Client: The target is bacterial large ribosomal subunit protein uL23: MKDPRDIIKRPIITERTAGMMNDLKYVFEVDIRSNKVEVKKAIEAIFNVKVSNVNTLRVPAKPKRYGRHSGYTSEWKKAFVTLSKDSKPLEFFETV

The starting nanobody, numbered sequentially along its chain, is: EVQLVESGGGLVQAGGSLRLSCVASGITLGDNPLAWYRQPPGNERDWVATIFYDLRSYADSVKGRFTVSRDNAKNTLYLQMNSLEPEDTATYYCWDKSNDIWGQGTLVTVSS

A model of the two together, with the target as the first chain:
């Protein structure tokens, strides 16, 4: 079985995605080659929660500037993970 | 040599608090998915809490009383246990899920 860390790269925490947590919806960067089933299994394995739905989309490369240089961001995959309504929520704490 | 070492266990009265530590050597914990498990005497090992980046999840039995955290500068995972009850008595283990490495455990005993 793939290491869940190979599937789930990091959570995406913004003001917008933080608001989704009230609806048991969480956003992650995932491996570009992963599918919905792999994402579901990885989240359940990591957090010991029950996932009801996963939607994914690809975020295309964007132009960006590195000081005096220019280039592009890498294409990456975003996953929207919805927990079952009877599942325990994930708790977010800012690290300060 | 790669290992995780738990500490901070001991005897405490009900209603008390303890802070467990899990120090890693030979690996960097980083933002890996990390977990605490506990094994009550004569029972199976039970999941307690997980931390991955800034997201945390807790077993229903400890929710609101226990807090998992980590300090990457010290390569250490913590479990703050408040409002302890006798049923919290167990050997507590830390687990790095990415490397599949367990600690040897630290005993927590909560007396009434």
């Amino acid at each position: 079985m793939k290491d869940p860390r190979d599937i789930i790269k990091r959570p995406i925490i913004t003001e917008r995605t933080a608001g989704m947590m009230n609806d048991l919806k969480y956003v992650f960067e995932v491996d570009i080659r992963s599918n919905k089933v792999e994402v579901k299994k990885a989240i359940e394995a990591i957090f010991n929660v029950k996932v009801s739905n996963v939607n994914t989309l690809r975020v295309p490369a964007k132009p960006k500037r590195y000081g005096r240089h220019s280039g592009y961001t890498s294409e990456w995959k975003k996953a929207f993970v919805t927990l079952s309504k009877d599942s325990k929520p994930l708790e977010f704490f800012e690290t300060v | 040599e790669v290992q995780l070492v738990e500490s901070g266990g001991g005897l405490v009265q009900a209603g008390g608090s303890l802070r467990l530590s899990c120090v890693a050597s030979g690996i960097t914990l980083g933002d890996n998915p990390l977990a605490w498990y506990r094994q009550p005497p004569g029972n199976e090992r039970d999941w307690v809490a997980t931390i991955f980046y800034d997201l945390r999840s807790y077993a229903d039995s400890v929710k609101g009383r226990f807090t998992v955290s980590r300090d990457n500068a010290k390569n250490t995972l913590y479990l703050q246990m408040n409002s302890l009850e006798p049923e919290d008595t167990a050997t507590y283990y830390c687990w790095d899920k990415s490397n599949d490495i367990w600690g040897q455990g630290t005993l927590v005993t909560v007396s009434s």

Consultant: All structures and binding outcomes here are computed predictions, not laboratory measurements.

Client: What happens with L55→H, R56→Y and A59→G in the binder's CDR2?

Consultant: L55 packs against target P11, F28, F47 and F92. R56 pairs its backbone with target E91 and leans on F93, while A59 grazes target K88. The mutant is predicted to destabilize the complex severely, and no reliable pose emerges. Polar histidine may suit that hydrophobic patch poorly, though the three mutations cannot be separated. The starting design remains the baseline.

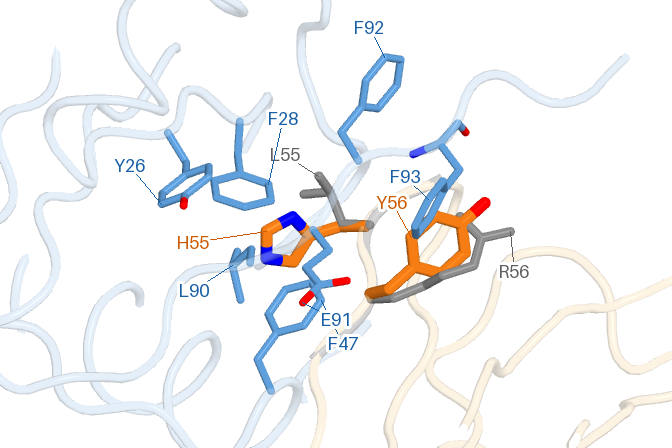
L55→H and R56→Y overlaid on the baseline pose near target F28, F47, E91 and F92, with old side chains gray, new ones orange and target residues blue. The close-ups each come from a single predicted structure, whose polar contacts are dashed; the text counts only contacts that most of the models share.

Client: And T50→D with R56→H?

Consultant: T50, also in CDR2, hydrogen-bonds to the backbone of target I46 and packs against I46 and F47. R56 lies along target E91 and F93. The modelled interface deteriorates sharply, leaving no trustworthy pose. Burying a charged aspartate against hydrophobic residues could be costly, but the histidine may contribute too.

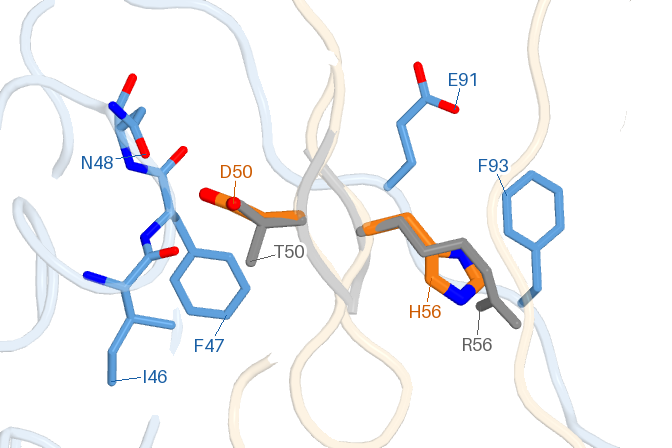
T50→D and R56→H overlaid on the baseline pose near target I46, F47, E91 and F93.

Client: What about Y53→R alone?

Consultant: This CDR2 tyrosine rests on target R10 and P11 and hydrogen-bonds to the backbone of K9. Replacing it is predicted to destabilize the complex greatly. Arginine bonds to the backbones of target I8 and K9 and packs on K9, but gives up R10 and P11. A flat ring probably suits that surface better than a positive side chain beside two basic residues.

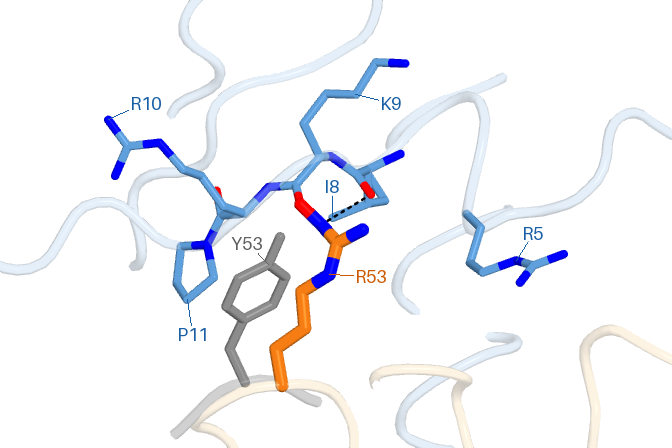
Y53→R with target I8, K9, R10 and P11.

Client: How do Y58→F and K97→R fare?

Consultant: Y58 in CDR2 packs against target E91, and K97 in CDR3 hydrogen-bonds to the backbones of target A45 and I46. The modelled interface improves, and this mutant becomes the baseline. F58 keeps the E91 contact, R97 packs on A45 and I46 in place of those bonds, and binder N99 gains a hydrogen bond to the backbone of target M1. The lysine's bonds appear dispensable, though neither mutation can be credited alone.

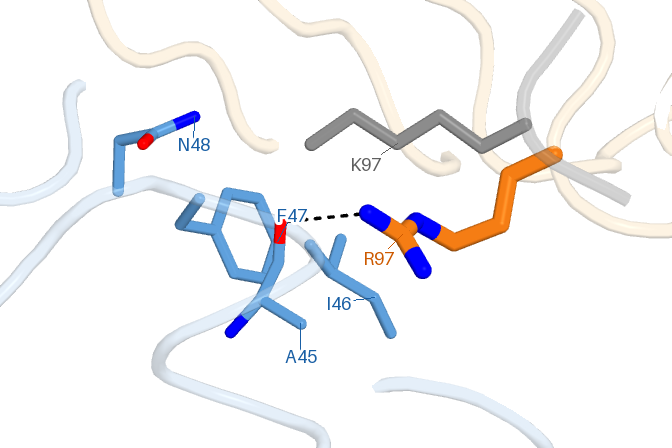
K97→R with target A45, I46 and F47.

Client: What do Y53→F, L55→F and R97→M do?

Consultant: In the baseline, Y53 sits on target R10 and P11, L55 on P11, F28, F47 and F92, and R97 on A45 and I46. Together the mutations are predicted to stabilize the complex, so all are carried forward. F53 keeps the tyrosine's packing. F55 retains the leucine's partners and also reaches target I13, M21, Y26 and L90, while M97 lies against target P4 and I46. Binder N32 and P33 engage target R5, although the bond from N99 is lost. Fuller filling of the hydrophobic pocket by F55 is a plausible reason, but its share is not isolated.

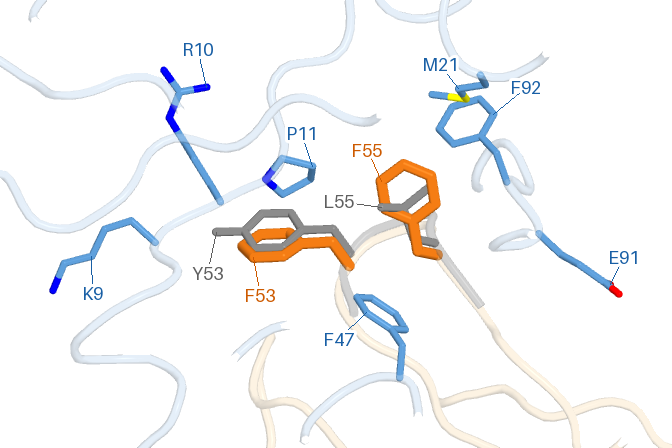
L55→F and Y53→F with target R10, P11, M21, F47 and F92.

Client: What about N32→V with S98→G?

Consultant: N32 in CDR1 hydrogen-bonds to target R5, and S98 in CDR3 to target D3. Here the modelled interface deteriorates. V32 makes no lasting contact, G98 only brushes R5, and binder P33 and F52 lose their packing on target P4 and R5, respectively. Neither new side chain can hydrogen-bond, which probably loosens the hold on the target's N-terminal stretch.

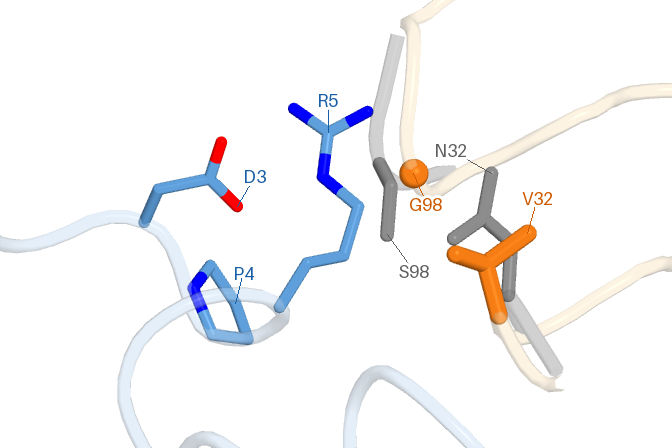
N32→V and S98→G with target D3, P4 and R5.

Client: And F53→Q?

Consultant: F53 covers target R10 and P11. A large destabilization of the complex is predicted. Glutamine touches the same residues and binder M97 gains contact with target R5, but binder N32 loses its bond to R5 and P33 leaves target P4 and I46. A flexible amide may support the neighboring CDR1 contacts less well than a rigid ring.

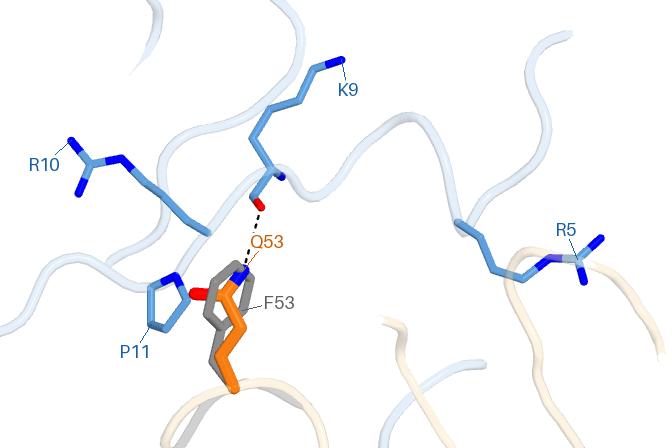
F53→Q with target R5, R10 and P11.

Client: What does D54→N do?

Consultant: D54 in CDR2 packs on target F92, pairs its backbone with F93 and hydrogen-bonds to T95. The mutation is predicted to stabilize the complex and joins the baseline. Asparagine keeps the packing and pairing, and trades the T95 bond for another to the F93 backbone. Binder I51 now touches target F93, and R56 forms a salt bridge with target E91, while F55 and F58 ease off target P11 and E91. The likely advantage is that an amide can donate a hydrogen bond, which aspartate cannot, and brings no negative charge to this acidic stretch.

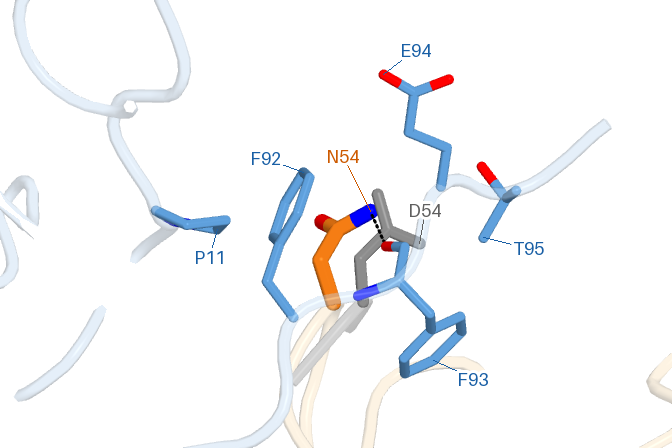
D54→N with target F92, F93, E94 and T95.

Client: What happens with D31→P, N32→Q and F53→S?

Consultant: D31 in CDR1 grazes target R5, N32 hydrogen-bonds to it, and F53 now spans target K9, R10 and P11. The modelled interface deteriorates badly, and the binder shifts position. P31 and S53 merely skim target F92, Q32 finds no steady partner, and binder P33 loses target P4, R5 and I46. Binder F52 and F55 pick up target P11, but that seemingly cannot replace the lost ring and CDR1 contacts.

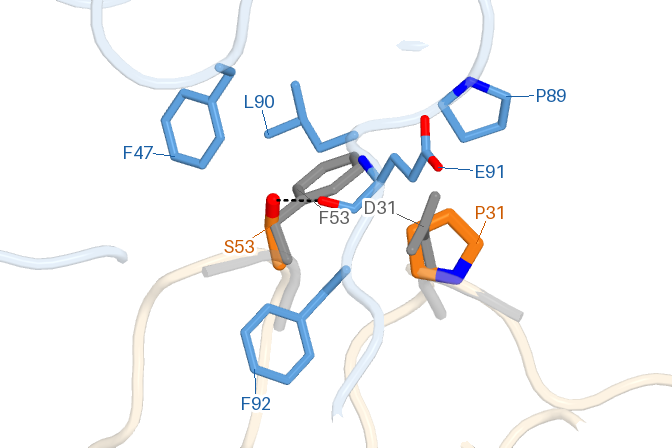
F53→S and D31→P near target F47, E91 and F92, with the old binder overlaid on the mutant's pose.

Client: And T50→I, N54→Y and F58→M?

Consultant: T50 and N54 hydrogen-bond to the backbones of target I46 and F93, respectively, while F58 hardly touches target E91. This combination is predicted to destabilize the complex heavily, with no dependable pose. Isoleucine lacks the threonine's hydroxyl and tyrosine is much bulkier than asparagine, so both polar anchors may be disrupted, though the blame cannot be apportioned.

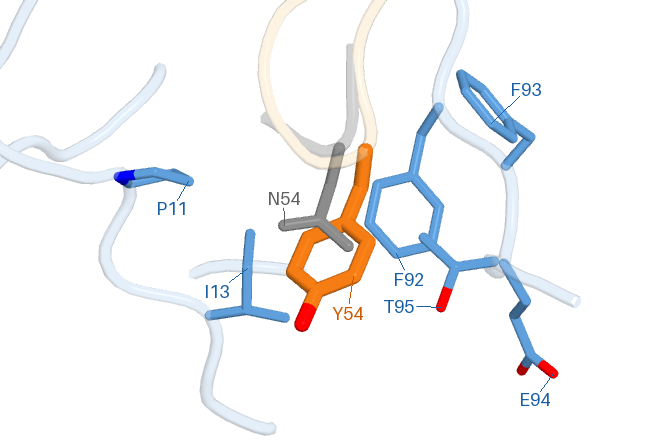
N54→Y with target F92, F93 and T95.

Client: What about N54→T by itself?

Consultant: N54 packs on target F92 and holds the F93 backbone through both its own backbone and its side chain. With threonine, the modelled interface deteriorates. The packing and backbone pairing survive, but the side-chain bond goes, as do the binder's I51 contact with F93 and R56 salt bridge to target E91. Binder F55 and F58 regain target P11 and E91, without making up the loss. Threonine is also neutral, so asparagine's advantage seems to involve the reach and geometry of its amide.

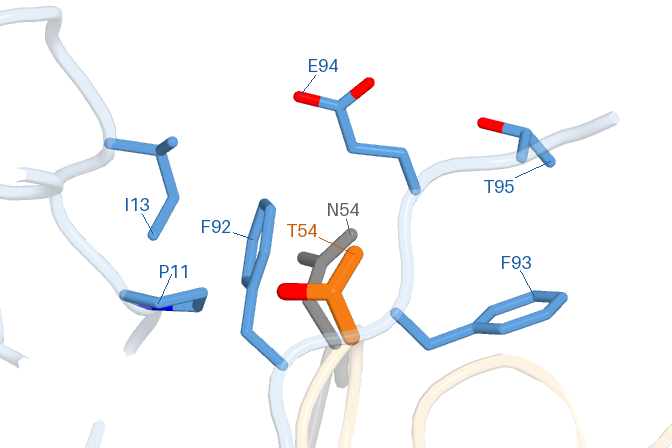
N54→T with target F92, F93 and E94.

Client: How does F52→L fare?

Consultant: F52 in CDR2 nestles among target R5, I8, I46 and F47. The swap is predicted to destabilize the complex drastically, and no credible pose remains. Leucine is hydrophobic too, so the site probably needs the size and flat shape of the ring.

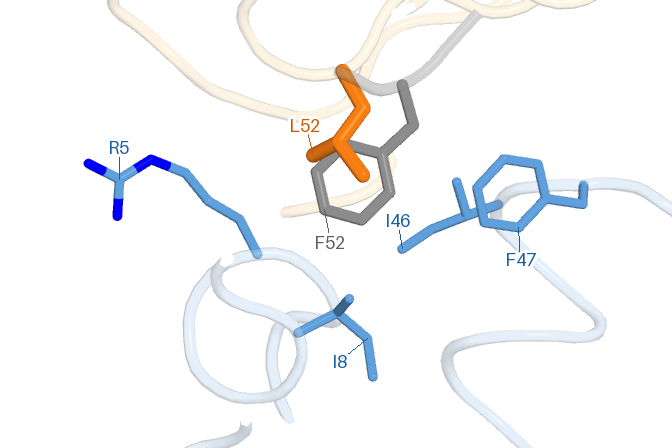
F52→L with target R5, I8, I46 and F47.

Client: And P33→R with S98→N?

Consultant: P33 in CDR1 packs on target P4, R5 and I46, and S98 bonds to target D3. The pair is predicted to destabilize the complex. R33 touches R5 and I46, bonds to the R5 backbone and forms a salt bridge with target D6, which N98 only brushes. However, the D3 bond disappears, binder N32 loses R5, and F52 leaves R5 and I46 while gaining target R10. The new salt bridge apparently does not repay the disturbed packing and lost bonds.

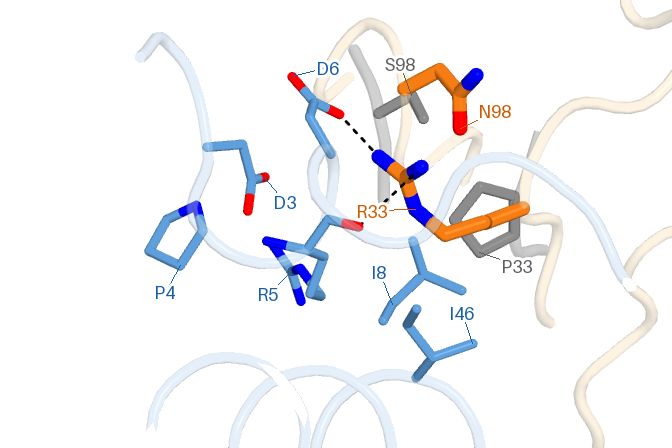
P33→R and S98→N with target D3, P4, R5, D6 and I46.

Client: What do F53→Y, M97→Q and S98→D do?

Consultant: F53 lies over target K9, R10 and P11, M97 against P4 and I46, and S98 bonds to D3. The modelled interface deteriorates steeply, and the binder cannot be placed with confidence. All three mutations add polarity, and D98 could be repelled by target D3, but without a pose that is conjecture.

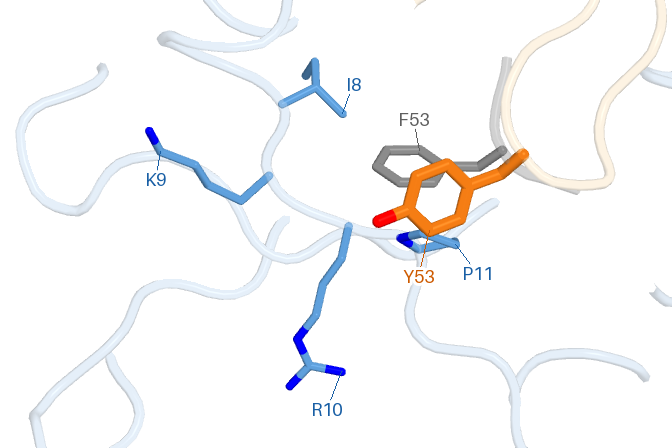
F53→Y overlaid on the baseline pose near target K9, R10 and P11.

Client: What about F53→I, R56→P and S57→M?

Consultant: F53 covers target K9 through P11. R56 holds target E91 by backbone pairing and a salt bridge, and S57 in CDR2 packs on target F47 and bonds to its backbone. Severe destabilization of the complex is predicted, with no convincing pose. Proline has no backbone NH to donate, isoleucine no aromatic ring and methionine no hydroxyl, so any of them could be responsible.

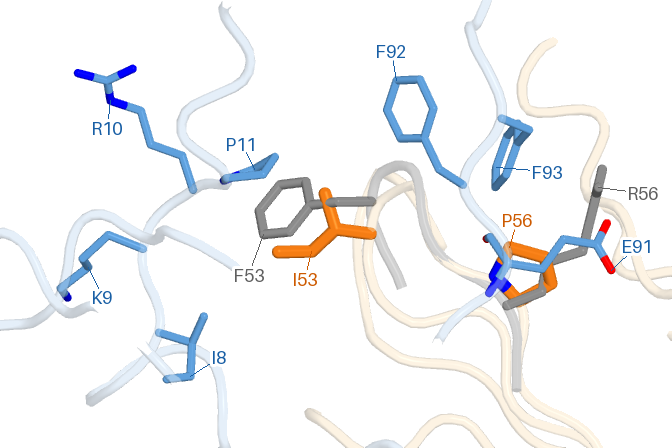
F53→I and R56→P overlaid on the baseline pose near target R10, P11, E91 and F93.

Client: And S57→N alone?

Consultant: S57 contributes that packing and backbone bond at target F47. The modelled interface is essentially unchanged, so the baseline keeps serine. Asparagine preserves the bond and packs on target L90 instead, suggesting that either small polar residue can do the job.

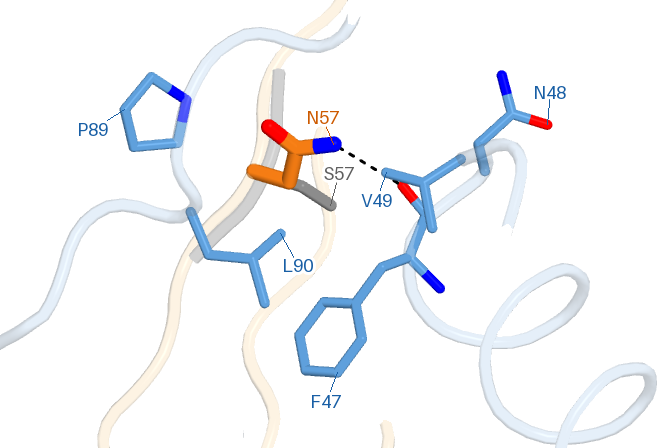
S57→N with target F47, N48 and L90.

Client: How do N32→D and F52→T fare?

Consultant: N32 hydrogen-bonds to target R5, and F52 packs between target R5, I8, I46 and F47. The mutant is predicted to destabilize the complex greatly and has no reliable pose. Aspartate could in principle pair with R5, but any benefit is hidden. Since leucine alone was already very costly at 52, the smaller, more polar threonine is the likelier cause.

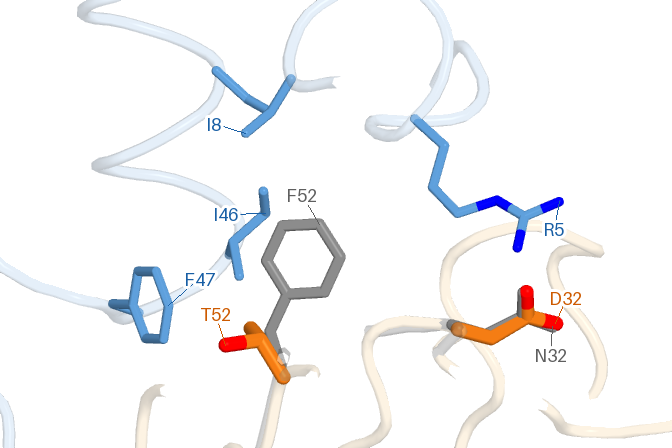
F52→T and N32→D overlaid on the baseline pose near target R5, I8, I46 and F47.

Client: What about F53→Y and M97→Q, with S98 left in place?

Consultant: F53 packs on target K9, R10 and P11, and M97 on P4 and I46. The modelled interface deteriorates markedly, although a pose now persists, hinting that S98→D added harm earlier. Y53 stays on R10 and P11 and bonds to the K9 backbone. Q97 only skims target P4, A45 and I46, and binder P33 loses P4. Tyrosine was accommodated in earlier baselines, so weaker packing at 97 is a reasonable suspect, though it is not isolated.

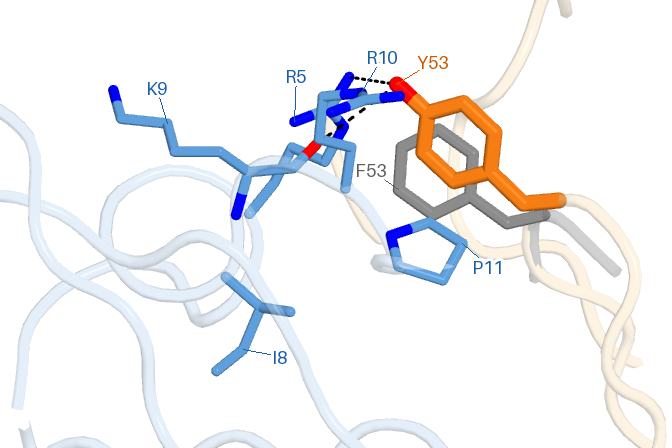
F53→Y with target K9, R10 and P11.

Client: Which design comes out best overall?

Consultant: The baseline reached with D54→N, which also carries Y53→F, L55→F, Y58→F and K97→M. Its modelled interface is confident and greatly improved over the start.

Its sequence is: EVQLVESGGGLVQAGGSLRLSCVASGITLGDNPLAWYRQPPGNERDWVATIFFNFRSFADSVKGRFTVSRDNAKNTLYLQMNSLEPEDTATYYCWDMSNDIWGQGTLVTVSS

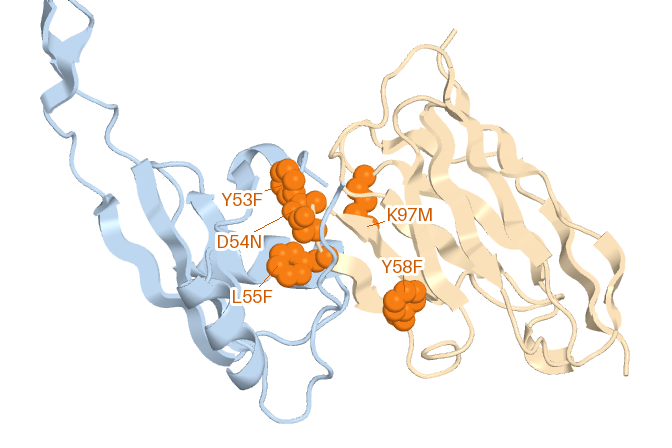
The final complex, with the target pale blue, the binder pale orange and side chains that differ from the start as orange spheres.

Client: What does this target want from a binder?

Consultant: The predictions favor an aromatic CDR2 core held by small polar anchors. Binder F52 packs among target I8, I46 and F47, F53 covers K9 through P11, and F55 fills the pocket lined by I13, M21, Y26, F28, F47, L90 and F92. Single mutations support the rings at 52 and 53, whereas F55 and M97 arrived in a group.

Around that core, the predictions favor asparagine at 54 for the target's F93 backbone, R56 against E91, T50 for the I46 backbone, and serine or asparagine at 57 for the F47 backbone. Binder N32, P33, M97 and S98 hold the target's D3 to R5 stretch, though these residues, like T50 and R56, were only varied in combinations.

They disfavor shrinking 52, putting a charged or flexible polar side chain at 53, and trading established packing and hydrogen bonds for a new salt bridge. More tentatively, they argue against polar residues at 55, glutamine at 97, proline at 56 and aspartate at 50 or 98.